# Designing an antibody Fv against a DUF3850 domain-containing protein

The target is a DUF3850 domain-containing protein, or possibly one domain of it: MEHFLKIQPQYFEEVRNGNKSFEIRKNDRDFKVGDTLYLQEYNPLAQEYTGEVVKREITYITNYAQQENYIVMAIV

The starting antibody Fv: VH: QVQLQESGAGLVKPSETLSLTCGVAGGSIRAYLRSWIRQPPGKGLEWIGEILGTIYESYNPSLKSRVTISVDTSKSQFSLKLSSVTAADTAVYYCARIEHDYYDSKYFAYWGQGTLVTVSS VL: DIQMTQSPSILSASVGDRVTITCRASQSGYILVAWYQQKPGKAPTLVIYDNNKLHSGVPSRFSGTESGTEFTLTISSLQPDDFATYYCQQYSSSAFTFGQGTKLEIK

Predicted structure:
Amino acid sequence: MEHFLKIQPQYFEEVRNGNKSFEIRKNDRDFKVGDTLYLQEYNPLAQEYTGEVVKREITYITNYAQQENYIVMAIV
Amino acid sequence: QVQLQESGAGLVKPSETLSLTCGVAGGSIRAYLRSWIRQPPGKGLEWIGEILGTIYESYNPSLKSRVTISVDTSKSQFSLKLSSVTAADTAVYYCARIEHDYYDSKYFAYWGQGTLVTVSS
Amino acid sequence: DIQMTQSPSILSASVGDRVTITCRASQSGYILVAWYQQKPGKAPTLVIYDNNKLHSGVPSRFSGTESGTEFTLTISSLQPDDFATYYCQQYSSSAFTFGQGTKLEIK
């Protein structure tokens, strides 16, 4: 399944360059291992997408030590 | 201001290809999911497919074998091609922009005015 | 795919009435629904998104609720401008599906 998520520019760069290989999100979608994430760079001050996108796959999910309804997703 | 406008031939012969273009104003064409939706006269709405820049596309399974959606970023346009049309493809065709928030909500906040395409011999 | 069954198909009502239109999803889960209004010869316009959030510029007499697999659009005091066809739409899967529509008519 495909998910389209906003990501702020500073985090987008870290995902794109490979330094950030995870996403922490509220699980208000049915995220599963094997799903695809399209991370869309979004500037909250300008209230605009920049048009840059990075595609990742979820490889592992855990809610260990998270607030209710939050998950950590490993991504590649 | 976001504006969407459909254009293309309003009459298509059976077995030929329906071809429509949506001109986009107010925002980058690559920044939002773009969709085609159709409505046969007097009937309900049917989603055809969606595209995000050149990186992602998805189609209604019932139409997937006959439909292509593409984008031309230099012209701020995206287009629909539906091959091998029959009378059942007669409908008003809408282009739309999907709006989504931080939690990946996807709904159609902006619609074009629609264009009727008639498939007739 | 999640199918949306909309009811009633036709609803006759008078100005000032409280009306409710229902969509039922074919399966449970994290389901988000939008509601659209469409007048003859016009494109649909967004009324409600994310089950219960009012789109900008829509009058506060419109509201949405959800319970399990049932999603509702309510107009608390019907106005002449509200006579139209209404569609629900789910967007919890990769393929969008619409309800078949409810025509809201003057009684």
């Amino acid at each position: 399944m495909e998910h389209f998520l906003k990501i702020q520019p500073q985090y987008f760069e870290e995902v794109r360059n490979g330094n950030k290989s995870f996403e922490i999100r509220k699980n208000d979608r049915d995220f599963k291992v094997g799903d695809t994430l399209y991370l869309q760079e979004y500037n909250p001050l300008a209230q605009e997408y920049t048009g840059e996108v990075v595609k990742r796959e979820i490889t592992y999910i855990t809610n260990y030590a998270q607030q209710e309804n939050y998950i950590v997703m490993a991504i590649v | 201001q976001v504006q969407l406008q459909e254009s293309g031939a309003g009459l298509v012969k059976p077995s030929e290809t329906l071809s429509l273009t949506c001109g986009v104003a107010g925002g980058s064409i690559r920044a939002y999911l773009r969709s085609w939706i159709r409505q046969p006269p007097g009937k309900g709405l049917e989603w055809i497919g969606e595209i995000l820049g050149t990186i992602y596309e998805s189609y209604n399974p019932s139409l997937k074998s006959r439909v292509t959606i593409s984008v031309d970023t230099s012209k701020s346009q995206f287009s629909l091609k539906l091959s091998s049309v029959t009378a059942a493809d007669t409908a008003v065709y809408y282009c739309a922009r999907i709006e989504h928030d931080y939690y990946d909500s996807k709904y159609f906040a902006y619609w074009g005015q629609g264009t009727l395409v008639t498939v007739s011999s | 795919d999640i199918q949306m069954t909309q009811s009633p198909s036709i609803l006759s009502a008078s100005v000032g009435d409280r009306v409710t239109i229902t969509c039922r999803a074919s399966q449970s889960g994290y389901i988000l629904v939008a509601w659209y209004q469409q007048k003859p010869g016009k494109a649909p316009t967004l009324v409600i998104y994310d089950n219960n959030k009012l789109h900008s510029g829509v009058p506060s007499r419109f509201s949405g609720t959800e319970s399990g697999t049932e999603f509702t659009l309510t107009i608390s005091s019907l106005q002449p401008d509200d006579f139209a066809t209404y569609y629900c739409q789910q967007y919890s899967s990769s393929a969008f599906t619409f309800g078949q529509g409810t025509k809201l008519e003057i009684k």

Binder residues carry the prefix HC (heavy chain) or LC (light chain), and residues without a prefix belong to the target. Numbering is sequential along each chain. Every structure and binding outcome here is a computational prediction, not a measurement.

The site spans strands bearing F4, Y38, Q40, Y49 and V53, with D28, R29, G51 and E52 in loops. At the start, HC CDR1 lies against Y49 and E52, CDR2 covers F4, Y38 and V53, and CDR3 stretches from Q40 to D28. Each mutant is made from, and compared with, the best design so far, called the current lead.

## Mutant 1: HC Y102D and HC Y103H

In CDR3, HC Y102 rests against K6 and R25, and HC Y103 against K26 and D28. With aspartate and histidine in their places, computed binding goes up, and this becomes the current lead.

HC D102 makes a backbone hydrogen bond to R29, while HC H103 stays on D28. Nearby, HC D104 gains a salt bridge with R29, and HC K106 meets F4. A less bulky, more acidic loop probably suits the positively charged R29, though neither edit is tested alone.

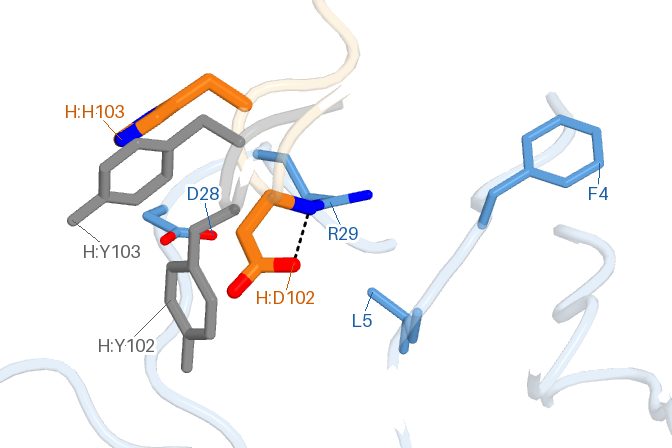
HC Y102D and HC Y103H near F4, D28 and R29, with the old binder laid onto the new pose, old side chains gray, new ones orange and target residues blue. Only one of the repeated predictions is pictured each time, with dashes for its possible hydrogen bonds; a bond that most other predictions lack is treated as absent in the text.

## Mutant 2: HC S58N and HC D101T

HC S58 in CDR2 has no lasting target contact, and HC D101 in CDR3 only grazes F4 and R29. Predicted affinity increases greatly, and both edits are carried forward.

HC N58 remains off the target and HC T101 just brushes R29, but LC S94 gains a hydrogen bond to E2. These contacts hardly explain so large a gain, which may come from loop positioning.

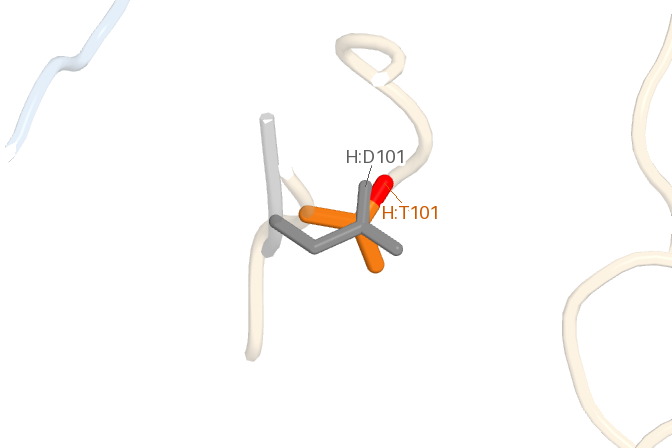
HC D101T, with no target residue close enough to draw.

## Mutant 3: HC H100R, HC T101G and HC H103Y

Within CDR3, HC H100 lies on F4 and hydrogen-bonds to Q40, HC T101 skims R29, and HC H103 touches D28. Computed binding goes down.

HC R100 keeps the histidine's partners and adds hydrogen bonds to Y49 and the F4 backbone. HC Y103 meets D28 and R29, while HC G101 has no steady partner. However, HC D102 loses its bonds to R29, suggesting a loop rearrangement that costs more than the new contacts return.

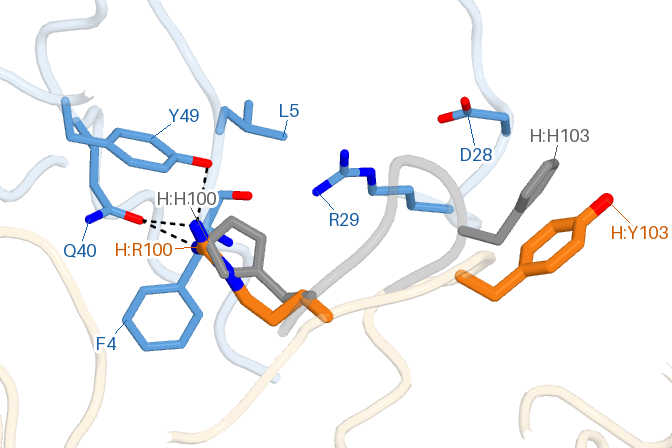
HC H100R and HC H103Y with F4, D28, R29, Q40 and Y49.

## Mutant 4: HC R30Q and HC Y56L

HC R30 in CDR1 contacts G51 and forms a salt bridge with E52. HC Y56 in CDR2 spans E2, F4 and Y38. Replacing both decreases predicted affinity sharply.

HC Q30 loses the salt bridge, and HC L56 reaches only F4 and Y38. E2 loses its bond to LC S94 and ends up near the like-charged HC E50. Poorer charge pairing at either location could explain the drop.

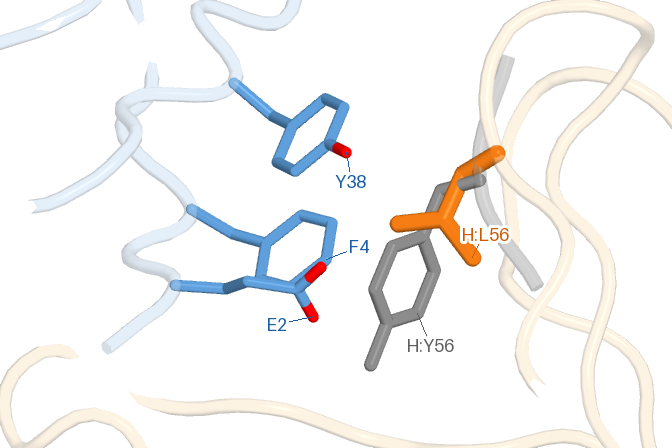
HC Y56L beside E2, F4 and Y38.

## Mutant 5: HC L52M and HC H103F

HC L52 in CDR2 nestles among F4, Q40 and V53, while HC H103 sits on D28. Computed binding goes down steeply.

The complex cannot be modelled reliably, so the new contacts are unknown. Flexible methionine may fit the strands less well than branched leucine, or phenylalanine may be a poor neighbour for charged D28.

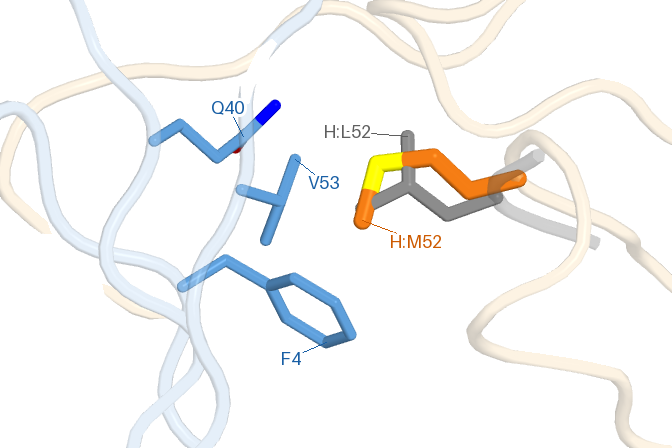
HC L52M with F4, Q40 and V53.

## Mutant 6: HC R30N, HC Y56L and HC D102Y

HC R30 pairs with E52, HC Y56 covers E2, F4 and Y38, and HC D102 holds R29 through a salt bridge and a backbone hydrogen bond. The result is a large decrease in predicted affinity.

No dependable binding geometry emerges. The edits remove the charges that pair with E52 and R29, a plausible cause. As in mutant 4, HC positions 30 and 56 change together, so their roles cannot be separated.

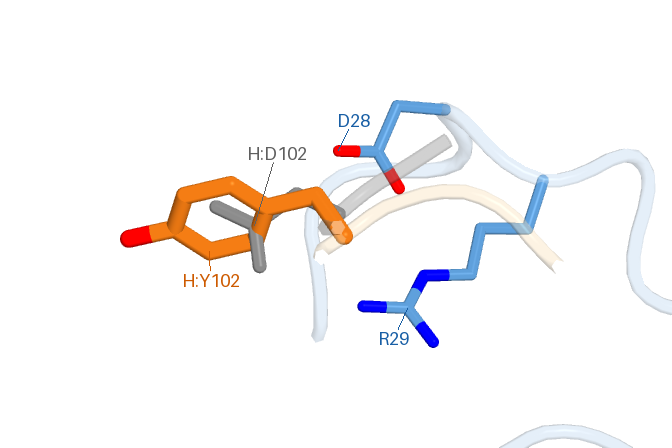
HC D102Y near D28 and R29.

## Mutant 7: HC E99D and HC K106H

Toward the base of CDR3, HC E99 makes no persistent target contact, and HC K106 leans on F4. Computed binding goes down markedly.

The binder's placement becomes uncertain. Both new side chains are shorter, so they may support the loop differently, and histidine may not reproduce the fit of lysine's long hydrocarbon stem on F4.

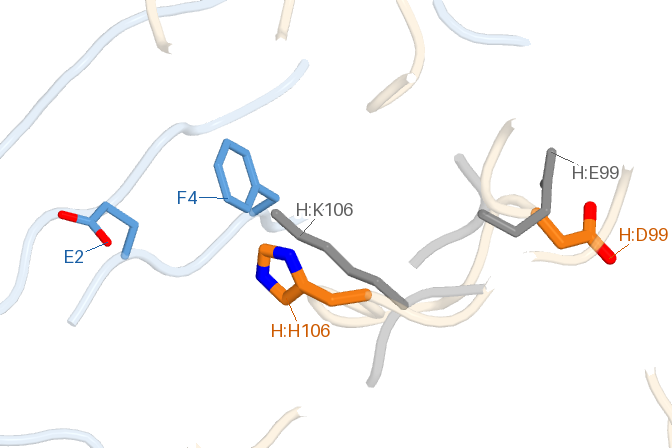
HC K106H and HC E99D with E2 and F4.

## Mutant 8: HC L33F, HC I55L and HC D102I

HC L33 in CDR1 touches F4, HC I55 in CDR2 lies across Y38, V53, V54 and K55, and HC D102 pairs with R29. Predicted affinity decreases greatly.

There is no trustworthy model of the new contacts. Crowding at F4, altered branching against the strands and loss of the acid near R29 are all possible causes.

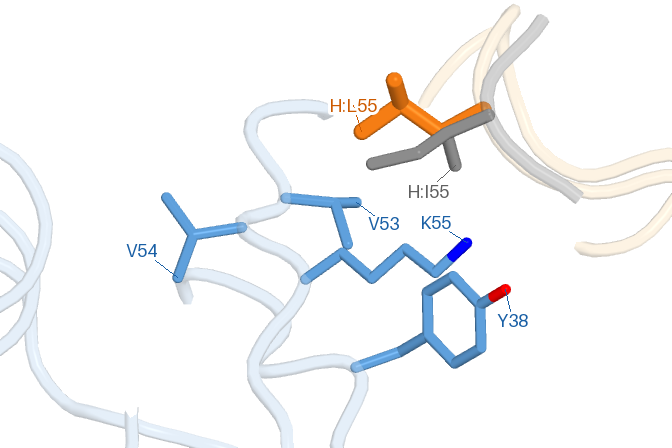
HC I55L beside Y38, V53, V54 and K55.

## Mutant 9: HC D102E and HC H103G

These edits lengthen the acid that pairs with R29 and remove the ring that rests on D28. Computed binding is essentially unchanged, and the current lead stays.

HC E102 gives up R29 and approaches the like-charged D28, while HC G103 makes a backbone hydrogen bond to D28. Gain and loss may cancel. The HC D102 salt bridge therefore appears dispensable in at least this setting.

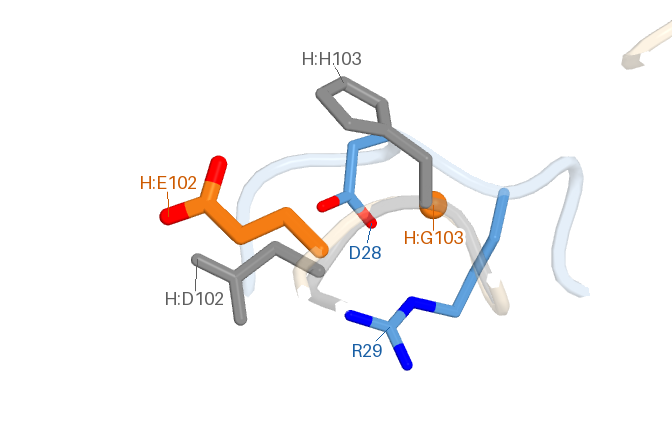
HC D102E and HC H103G with D28 and R29.

## Mutant 10: HC A31Y and HC H103R

HC A31 in CDR1 touches Y49 and bonds to Q40 through its backbone, and HC H103 contacts D28. With larger residues at both positions, predicted affinity decreases.

HC Y31 keeps the backbone bond and spreads over E48, Y49, T50 and G51, and HC R30 gains a bond to the G51 backbone. HC R103 fails to engage D28 despite its opposite charge. That loss may outweigh the added packing, or the tyrosine may itself fit awkwardly.

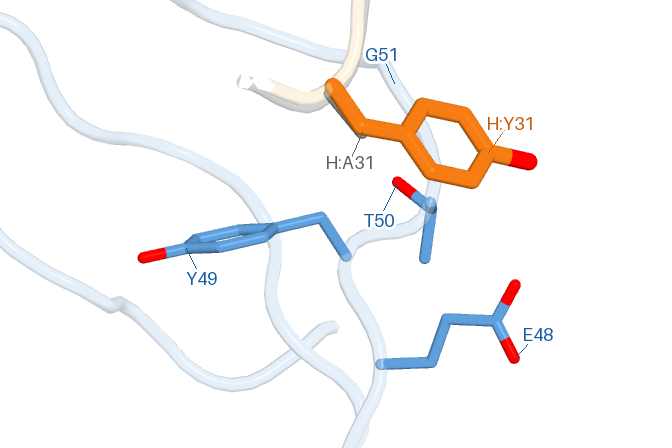
HC A31Y alongside E48, Y49, T50 and G51.

## Mutant 11: HC L33S and HC H100R

HC L33 and HC H100 both press against F4, and the histidine also bonds to Q40. Here computed binding goes down.

HC S33 falls out of contact, and HC R100 retains only F4. The HC D102 salt bridge to R29 and the LC S94 bond to E2 also disappear. Thinner hydrophobic cover on F4 may contribute. Both mutants containing HC H100R lose the same salt bridge, hinting that arginine disturbs CDR3.

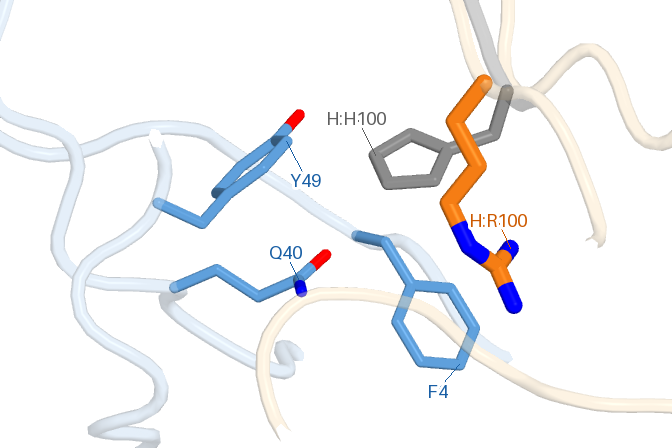
HC H100R with F4, Q40 and Y49.

## Mutant 12: HC L33F and HC Y56Q

Both original residues contact F4, with HC Y56 also reaching E2 and Y38. Predicted affinity decreases by a wide margin.

The prediction settles on no reliable arrangement. One edit adds bulk beside F4 and the other removes an aromatic face, so either could spoil the fit around that ring.

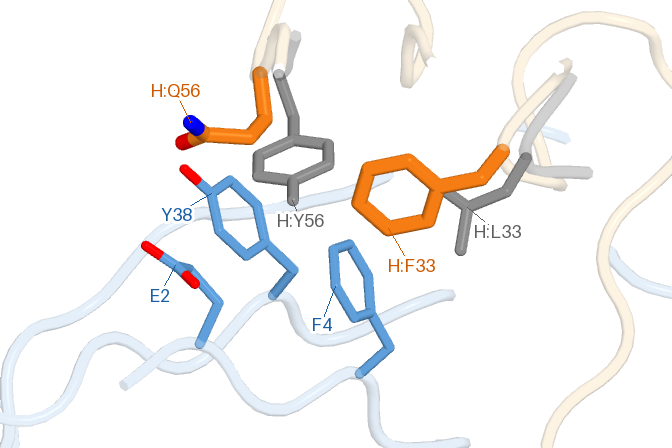
HC Y56Q and HC L33F near E2, F4 and Y38, with the mutant laid onto the earlier design's pose.

## Mutant 13: HC Y32H, HC R34W and HC G53Q

HC Y32 in CDR1 rests on Y49, whereas HC R34 in CDR1 and HC G53 in CDR2 have no stable target partners. Computed binding goes up, and all three edits enter the current lead.

HC H32 stays on Y49, and HC W34 remains out of contact. HC Q53 and HC R30 now hydrogen-bond to the G51 backbone, although HC L52 lets go of Q40 and V53. Glutamine's reach to that backbone is a plausible benefit, but the other edits could also help by shaping CDR1.

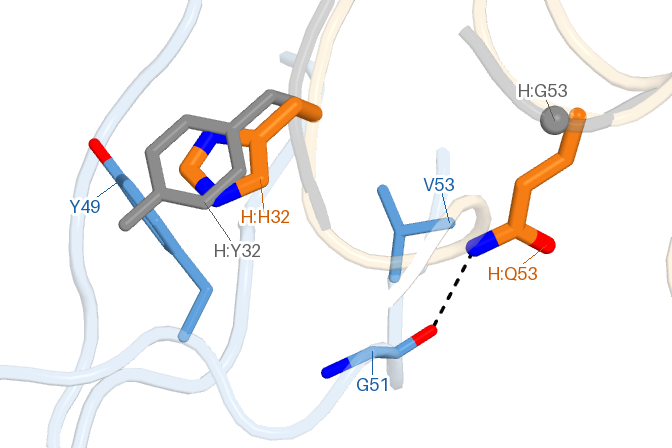
HC Y32H and HC G53Q with Y49, G51 and V53.

## Mutant 14: HC H100Y, LC Y91H and LC S93N

HC H100 bridges F4 and Q40. In LC CDR3, LC Y91 grazes E2 and LC S93 has no regular contact. This combination decreases predicted affinity.

HC Y100 lies on F4 and bonds to its backbone and to R29, but no longer to Q40. HC H103 leaves D28, and neither new LC residue engages the target. The larger ring may displace HC CDR3.

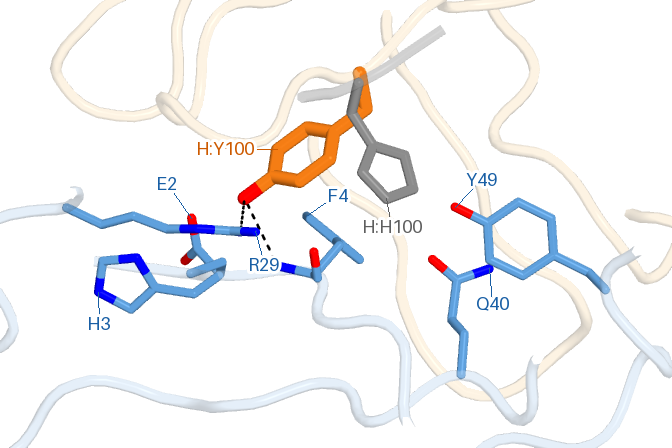
HC H100Y among E2, H3, F4, R29, Q40 and Y49.

## Mutant 15: HC I98V, HC H100Y and LC Y91H

HC I98 in CDR3 sits off the target, HC H100 contacts F4 and Q40, and LC Y91 skims E2. Computed binding again goes down.

HC Y100 keeps only its packing against F4, while HC V98 and LC H91 make no lasting contact. Losing the Q40 bond may matter, but LC Y91H is also shared with mutant 14 and could contribute.

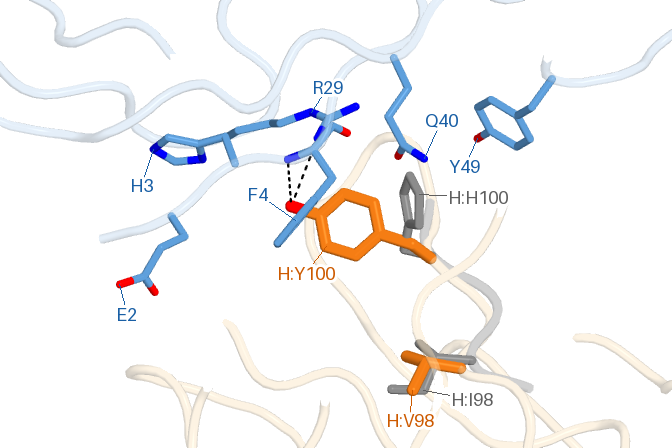
HC H100Y and HC I98V near F4, R29, Q40 and Y49.

## Mutant 16: HC Q53G, HC H100G and HC D102F

HC Q53 bonds to the G51 backbone, HC H100 engages F4 and Q40, and HC D102 pairs with R29. Predicted affinity decreases steeply.

The binder can no longer be placed with confidence. Glycine has no side chain and phenylalanine no charge, so the likely cause is the simultaneous loss of polar anchors across the site.

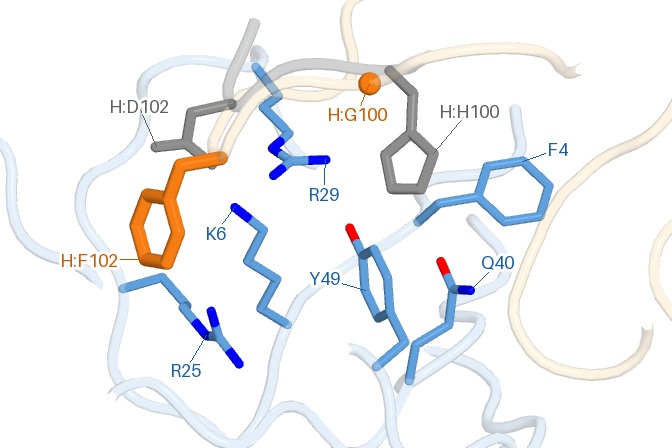
HC D102F and HC H100G near F4, K6, R25, R29 and Q40, with the mutant laid onto the earlier design's pose.

## Mutant 17: HC H100Y and HC K106H

HC H100 and HC K106 both lie against F4, with the former also bonded to Q40. Computed binding goes down sharply.

Both replacements still touch F4, and HC Y100 bonds to Q40 and reaches Y49. HC T101 gains a bond to R29, and LC Y30 to the D28 backbone. However, HC D102 loses its salt bridge, HC I55 leaves K55, and LC S94 releases E2. Since the Q40 bond survives here, a shifted interface fits the HC H100Y mutants better than loss of that bond alone.

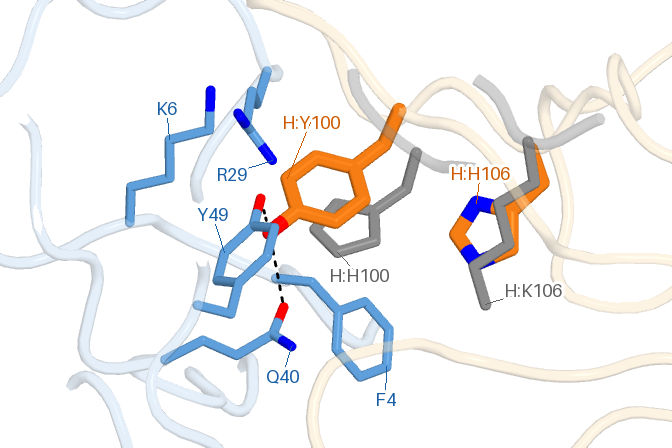
HC H100Y and HC K106H with F4, K6, R29, Q40 and Y49.

## The final design

Mutant 13 is the best overall: VH: QVQLQESGAGLVKPSETLSLTCGVAGGSIRAHLWSWIRQPPGKGLEWIGEILQTIYENYNPSLKSRVTISVDTSKSQFSLKLSSVTAADTAVYYCARIEHTDHDSKYFAYWGQGTLVTVSS VL: DIQMTQSPSILSASVGDRVTITCRASQSGYILVAWYQQKPGKAPTLVIYDNNKLHSGVPSRFSGTESGTEFTLTISSLQPDDFATYYCQQYSSSAFTFGQGTKLEIK

It carries HC Y32H, HC R34W, HC G53Q, HC S58N, HC D101T, HC Y102D and HC Y103H, with the LC unchanged. Its predicted affinity is far above that of the start, and its interface is modelled with moderate confidence.

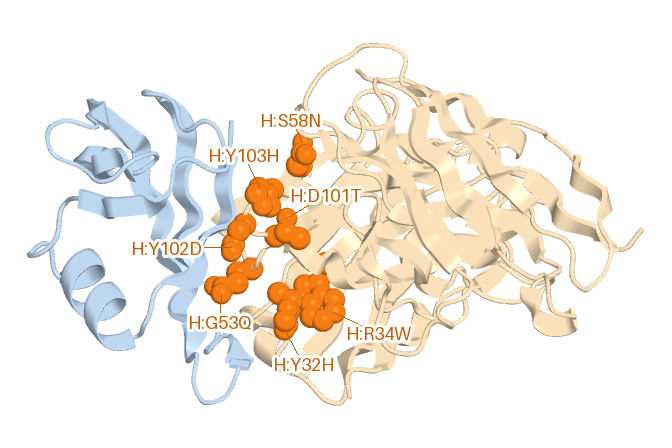
The whole final complex, with the target pale blue, the binder pale orange and side chains that differ from the start as orange spheres.

## What this target wants from a binder

The predictions favor a close fit around F4, supplied by leucines at HC 33 and 52, tyrosine at HC 56, lysine at HC 106 and a histidine at HC 100 that also bonds to Q40. Branched, hydrophobic HC I55 covers Y38 and V53, while small HC A31 and the ring of HC H32 meet Y49.

Around this centre, they favor matched charges and hydrogen bonds: arginine at HC 30 for E52, acids at HC 102 and 104 near R29, glutamine at HC 53 for the G51 backbone, and serine at LC 94 for E2. Histidine at HC 103 suits D28, with glycine tolerated alongside HC E102. Neutral, polar HC N58 and HC T101 are favored as a pair despite little direct contact.

They disfavor combinations that put arginine, tyrosine or glycine at HC 100, place hydrophobic residues at HC 102, remove the charge at HC 30, or reshape the other side chains around F4. Because every mutant combines edits, these preferences for individual positions remain inferences.